Q: The target is a DUF3575 domain-containing protein from Bacteroidia: MILRHIYSHMRYLKRTFFIFILCISLSAHTQAQKTIAVKTNIPYWATASPNLGVEVAFRHKMTFELSGGYNPFEFGNDKQWKHWIIWPEARYWLNETFNGHSIGLHGVFAGFDVGGLELPFNLVPELKNRRVEGNINGIGLSYGYAWIIGNSLLLEVSAGAGYGRLKYDVFTNGDNGYKTDYGQKHYIGPTKGAISLVYLF

The starting binder is a nanobody: EVQLVESGGGLVQPGGSLTLSCAASGFIFSALYMAWYRQAPGKKRELVAGINGLVIIIYMDSVKGRFTISRDNAKNSVYLQMNSLRAEDTAVYYCAATVMEGFRFRSYWGQGTLVTVSS

This is the structural model for those sequences.
């Protein structure tokens, strides 16, 4: 019963999202220039996290990007870094749209469920034997640089930092773990980092 | 209530083949991720193969080239073709699915099916 209600809402959201993308595309249709970019963050795939971004030009030197990724995988020994993340971002390009320097303002919205991890330099050693579930919601500023590397191909680097609210619960490891702690934090720091391959239409 | 039902386990000789099947029922959108795990006596449960709804397939190193995972999203089912079986592959094999419920990840597990590789 609850899943049927979620399914209805997801279907409505899919239709609304599709209509929104179509409207943006139609408003750009009268331009004889490339106005739509599809991108993926290459190093992000190395964490088994598929990711995709769509960026559209909607004004002179201004673009809007909606990007995100997810990792639903669970590994043995209660090891996991499950998450979903989305970045809606508005960008201003200092020279030409989709070329050179850009600055942006973005939201960051993510949910996570991580545990059983040994981080480098013994950061957060408790995570080896704990599971942390939570979310972060925030806003940030970004800088990017795009190189044209082919007829329709760009290479882009970008980085962003900002502010967010982190909410979390801490559990013992395993499916039957019990809650041992919880909290909220103000987060200030990196919100986005990407080395992306971009295809223009 | 979501249920995962495994089938296809049994006794097979070394070098033989089996196909495991897992059907999910009781809901819903397609699972974000479906996987096969195994647990041999006295050992921890380990991931054998996993597949998401797009393009990512993961195998443990010892089964690469021998096992193939596939899924049928319309039936919400996942399959594991196991070839060139070895005694080390003897274990209870579990099907698992990860879904998104209320912006949280939920995992569901089957009851397991025994695979025995023995002469």

A: All structures and outcomes here are computed predictions, untested by experiment.

Q: What does Phe29→Val in CDR1 do together with Met100→Tyr in CDR3?

A: Binder Phe29 rests against target Met10, and binder Met100 against target Trp84. The predicted effect is negative. The mutant cannot be placed reliably on the target, so contacts offer no explanation.

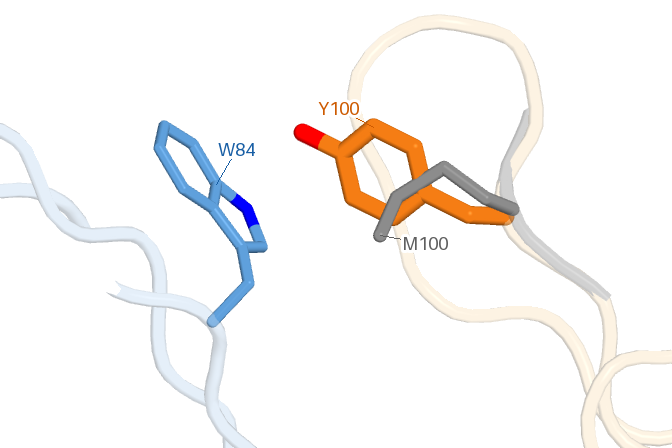
Met100→Tyr beside target Trp84, overlaid on the earlier pose, with the old side chain gray, the new one orange and the target blue. These views use one predicted model apiece and draw its polar contacts as dashes; the text follows the consensus of the predictions, so the two can differ.

Q: What about Asn52→Pro in CDR2 with Phe105→Leu in CDR3?

A: Binder Asn52 hydrogen-bonds to target Tyr70 and touches Phe73; binder Phe105 lies against target Pro72, Lys82, His83 and Trp84. Predicted affinity is lower, so the starting design remains the current lead. No dependable binding geometry emerges, and neither substitution can be blamed alone.

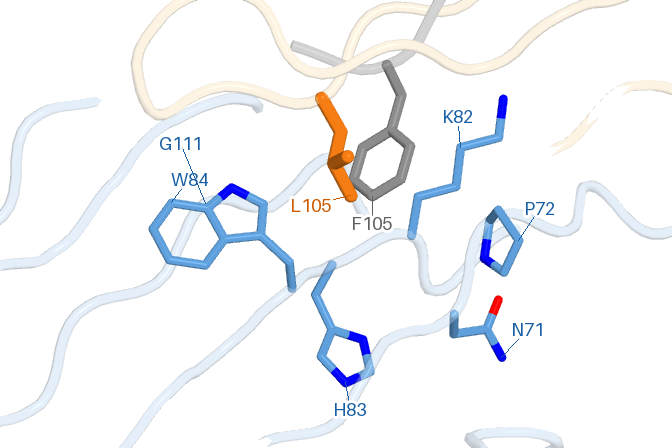
Phe105→Leu near target Pro72, Lys82, His83 and Trp84.

Q: And Asn52→Leu alone?

A: This replaces the same polar contact beside target Tyr70 and Phe73. The mutant is predicted to bind far more tightly and becomes the current lead. Leucine meets target Tyr70 and Pro72, while binder Thr98 gains target Pro72 and binder Phe105 gains target Tyr70, though some CDR2 packing is lost. This ring-rich patch probably favors a hydrophobic side chain over an amide.

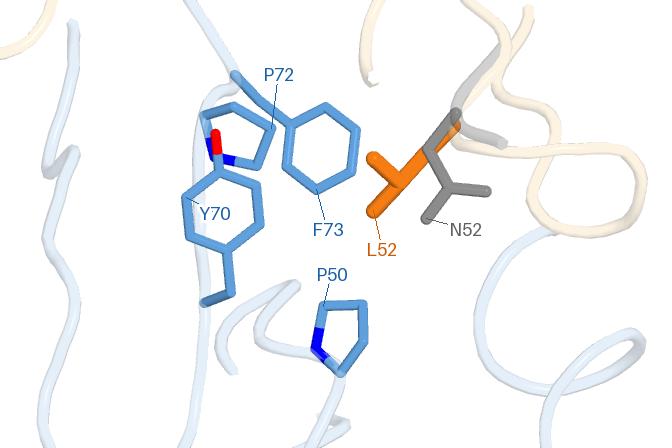
Asn52→Leu among target Pro50, Tyr70, Pro72 and Phe73.

Q: How does Tyr33→Asn in CDR1 fare?

A: The tyrosine leans on target Pro72 and Phe73. Predicted affinity falls far below the current lead's. Asparagine keeps target Pro72 and hydrogen-bonds to Tyr70, but loses Phe73. The new bond may not repay the cost of burying a polar group.

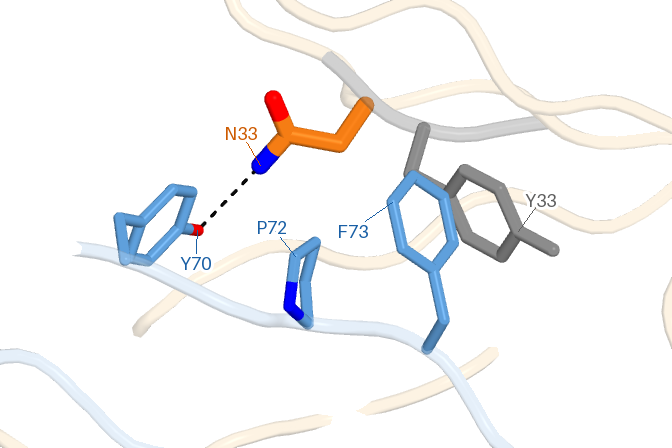
Tyr33→Asn beside target Tyr70, Pro72 and Phe73.

Q: What does Phe105→Leu do by itself?

A: The phenylalanine now touches target Tyr70, Pro72, Lys82, His83 and Trp84. This mutant is expected to be a much weaker binder. Leucine keeps all but target Pro72, which binder Leu52 also loses, and binder Leu47 leaves target Phe75. A broad ring seems to fill this site better.

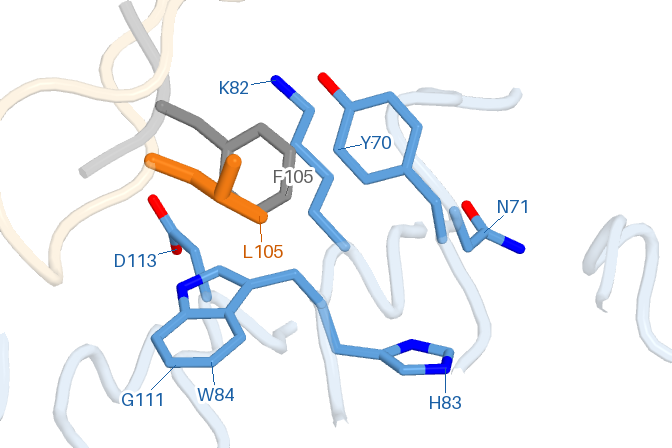
Phe105→Leu near target Tyr70, Lys82, His83 and Trp84.

Q: And Tyr33→Lys with Ile57→Arg in CDR2?

A: Binder Tyr33 contacts target Pro72 and Phe73, while binder Ile57 has no lasting partner. The predicted effect is strongly negative, with no reliable placement on the target. A charge beside those nonpolar rings could be costly, but the arginine may also contribute.

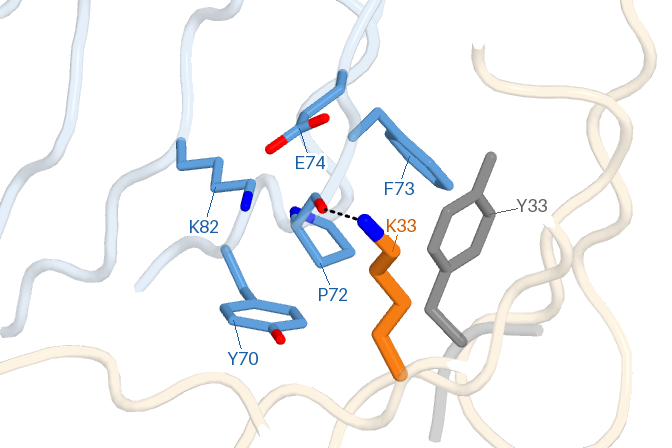
Tyr33→Lys near target Tyr70, Pro72, Phe73, Glu74 and Lys82.

Q: What happens with Ile58→Leu in CDR2 and Met100→Leu?

A: Binder Ile58 touches target Phe73, and binder Met100 now touches target Tyr70 and Trp84. Predicted affinity is higher, and both substitutions join the current lead. The leucines keep the same partners, while binder Leu47 loses target Phe75 and binder Thr98 loses target Pro72. The contacts do not explain the gain or show which substitution supplies it.

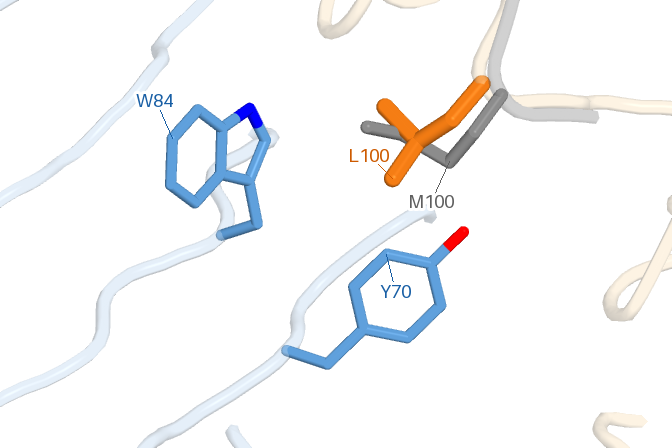
Met100→Leu beside target Tyr70 and Trp84.

Q: How about Tyr33→Gly with Met34→Ile, both in CDR1?

A: Binder Tyr33 still sits against target Pro72 and Phe73; binder Met34 makes no consistent contact. The predicted effect is positive, so both are carried forward. Glycine only grazes those two rings, and isoleucine just brushes target Phe73, but the nanobody shifts. Its Leu32 backbone hydrogen-bonds to target Tyr70, its Ala35 meets target Phe73, and its Tyr37 reaches target Glu74. Meanwhile, CDR3 gives up packing against target Tyr70 and a hydrogen bond to Lys82.

Removing the side chain may allow this new fit without burying an amide or charge, although neither substitution is isolated here.

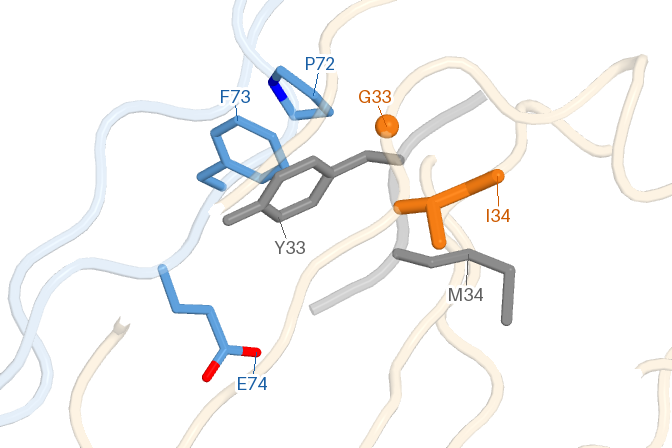
Tyr33→Gly and Met34→Ile near target Pro72, Phe73 and Glu74.

Q: What does Arg104→Ile in CDR3 do?

A: The arginine forms a salt bridge with target Glu133. The mutant is predicted to bind far more weakly than the current lead. Isoleucine finds no stable partner, and binder Met60 loses target Phe75. Losing the charge pair is the likely cause.

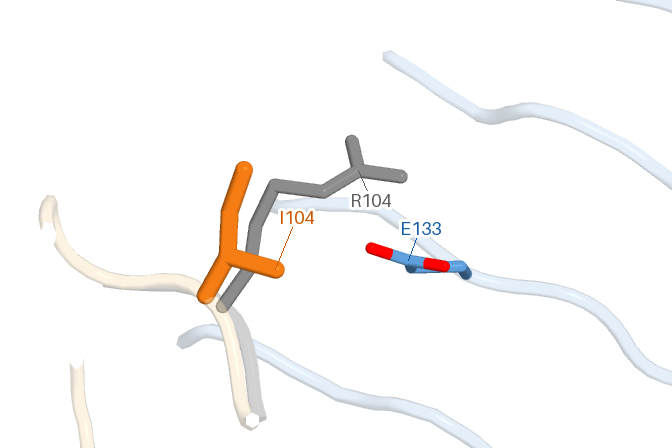
Arg104→Ile beside target Glu133.

Q: And Arg104→Asn?

A: The same bridge to target Glu133 is at stake. Predicted affinity is lower, so arginine stays. Asparagine makes no lasting contact, and binder Met60 again loses target Phe75, though binder Thr98 gains a hydrogen bond to the target's Pro72 backbone. Polarity alone apparently cannot replace arginine's reach and charge.

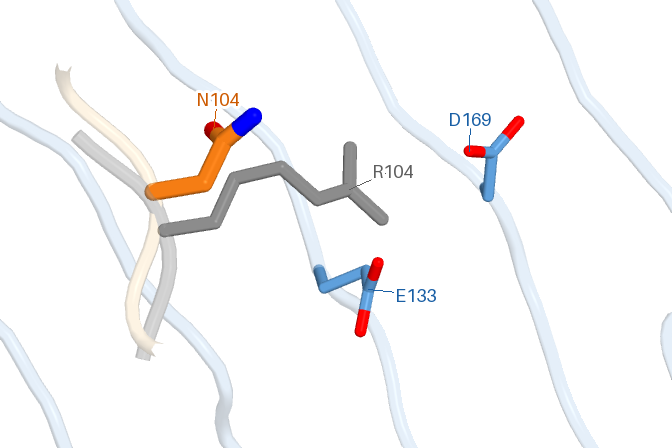
Arg104→Asn near target Glu133 and Asp169.

Q: What about Leu52→Phe?

A: The leucine now nestles among target Pro50, Tyr70, Pro72 and Phe73. This mutant is expected to be a stronger binder and becomes the current lead. Phenylalanine keeps those partners and adds target Ala48, suggesting that its larger, flat ring covers the patch more fully. Elsewhere, binder Trp109 gains target Glu74 and binder Leu58 loses target Phe73.

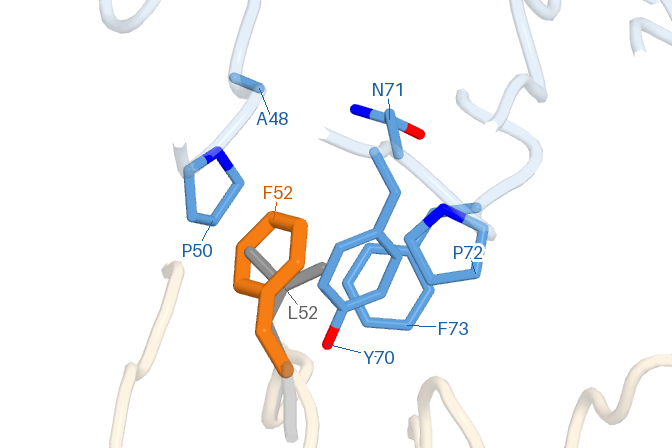
Leu52→Phe among target Ala48, Pro50, Tyr70, Pro72 and Phe73.

Q: And Phe52→Ile?

A: The ring spans target Ala48, Pro50, Tyr70, Pro72 and Phe73. Replacing it has a strongly negative predicted effect. Isoleucine misses target Ala48, binder Leu58 and Met60 lose target Phe75, and binder Phe105 loses target Pro72. New contacts from binder Leu58 and Thr98 do not compensate. Size and shape probably matter here alongside hydrophobicity.

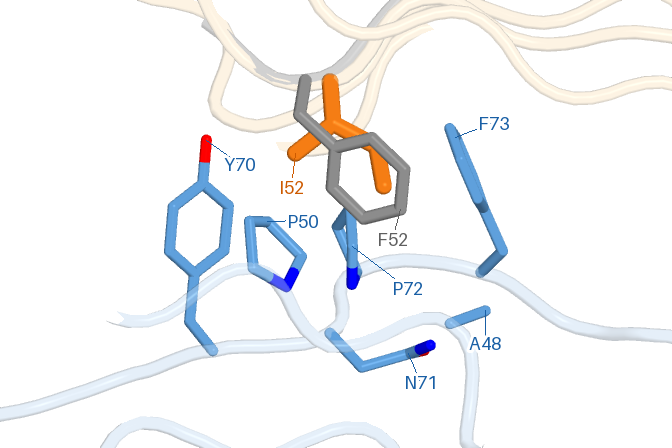
Phe52→Ile among target Ala48, Pro50, Tyr70, Pro72 and Phe73.

Q: How does Ile34→Met with Phe105→Tyr fare?

A: Binder Ile34 skims target Phe73, and binder Phe105 contacts target Pro72, Lys82, His83 and Trp84. The mutant is predicted to bind more weakly than the current lead. Methionine stays peripheral. Tyrosine keeps the ring's partners, adds target Asn71 and hydrogen-bonds to the His83 backbone, while binder Trp109 loses target Glu74. Burying the hydroxyl may cost more than it returns, but the pairing leaves that uncertain.

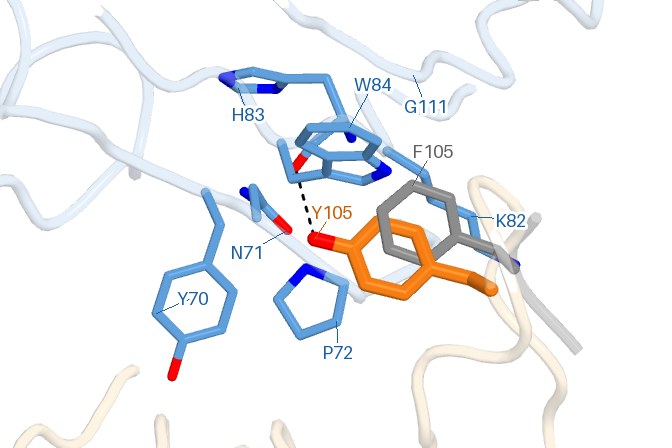
Phe105→Tyr near target Asn71, Pro72, Lys82, His83 and Trp84.

Q: What if Ile34→Met comes with Glu101→Thr in CDR3?

A: Binder Ile34 has only its glancing contact with target Phe73, and binder Glu101 has no regular partner. Predicted affinity is about the same, and the current lead stays. Contacts are unchanged too, which suggests that tyrosine caused the previous drop.

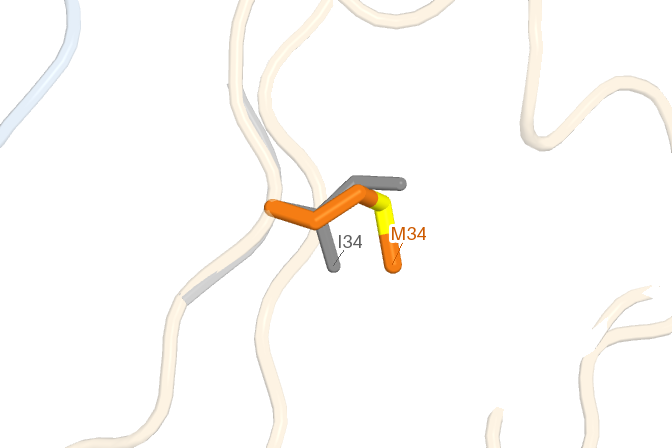
Ile34→Met, with no target residue close enough to draw.

Q: And Gly102→Phe with Phe103→Leu, both in CDR3?

A: Binder Gly102 has no persistent contact; binder Phe103 lies against target Trp84 and makes a backbone hydrogen bond to it. The predicted effect is roughly neutral, and neither is kept. Leucine preserves both interactions and the new phenylalanine finds no steady partner, so a ring seems unnecessary at either position.

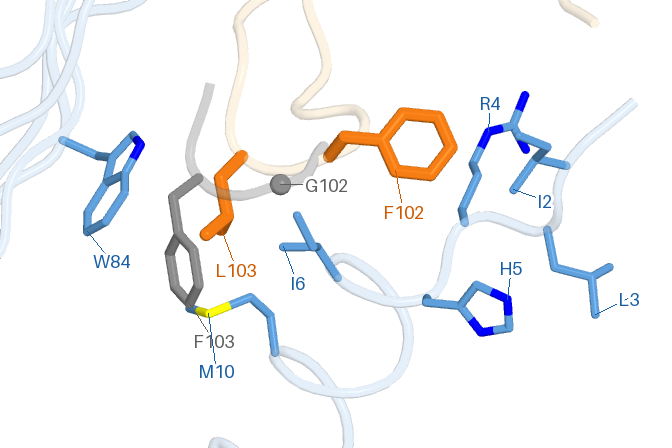
Gly102→Phe and Phe103→Leu with target Trp84 and N-terminal residues including Leu3 and Met10.

Q: Which design is best overall?

A: It carries Tyr33→Gly, Met34→Ile, Asn52→Phe, Ile58→Leu and Met100→Leu. Its interface is modelled with confidence, and its predicted affinity is far higher than the starting design's.

Its sequence is: EVQLVESGGGLVQPGGSLTLSCAASGFIFSALGIAWYRQAPGKKRELVAGIFGLVIILYMDSVKGRFTISRDNAKNSVYLQMNSLRAEDTAVYYCAATVLEGFRFRSYWGQGTLVTVSS

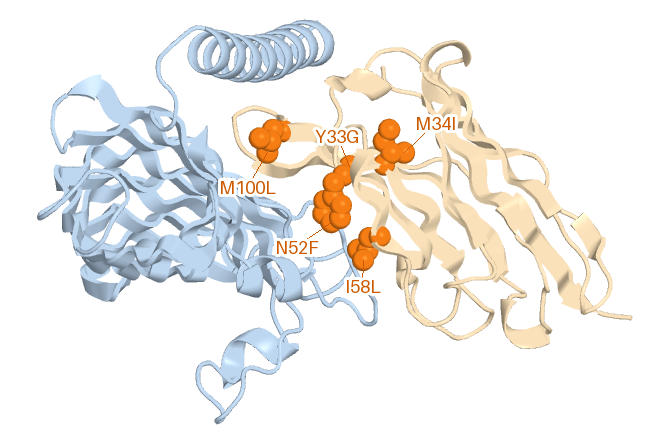
The final complex, with the target pale blue, the binder pale orange and side chains that differ from the start as orange spheres.

Q: What does this target want from a binder?

A: The predictions favor hydrophobic coverage of the target's Pro50, Tyr70, Pro72 and Phe73, best supplied by binder Phe52. They also favor binder Phe105 between target Pro72 and Trp84, and a long, positive Arg104 facing target Glu133 and Asp169. Glycine suits binder position 33, at least in the shifted fit.

Around this core, binder Leu47, Leu58 and Met60 cover target Phe75, and nonpolar binder residues 100 and 103 meet target Trp84. Framework Lys44 and Arg45 pair with target Asp78, Glu74 and Asp175, though no substitution probes those bridges.

The predictions argue against asparagine or isoleucine at binder position 52, leucine and probably tyrosine at 105, uncharged replacements at 104, and asparagine or possibly lysine at 33. On this largely nonpolar surface, they favor a close fit over an extra side-chain hydrogen bond.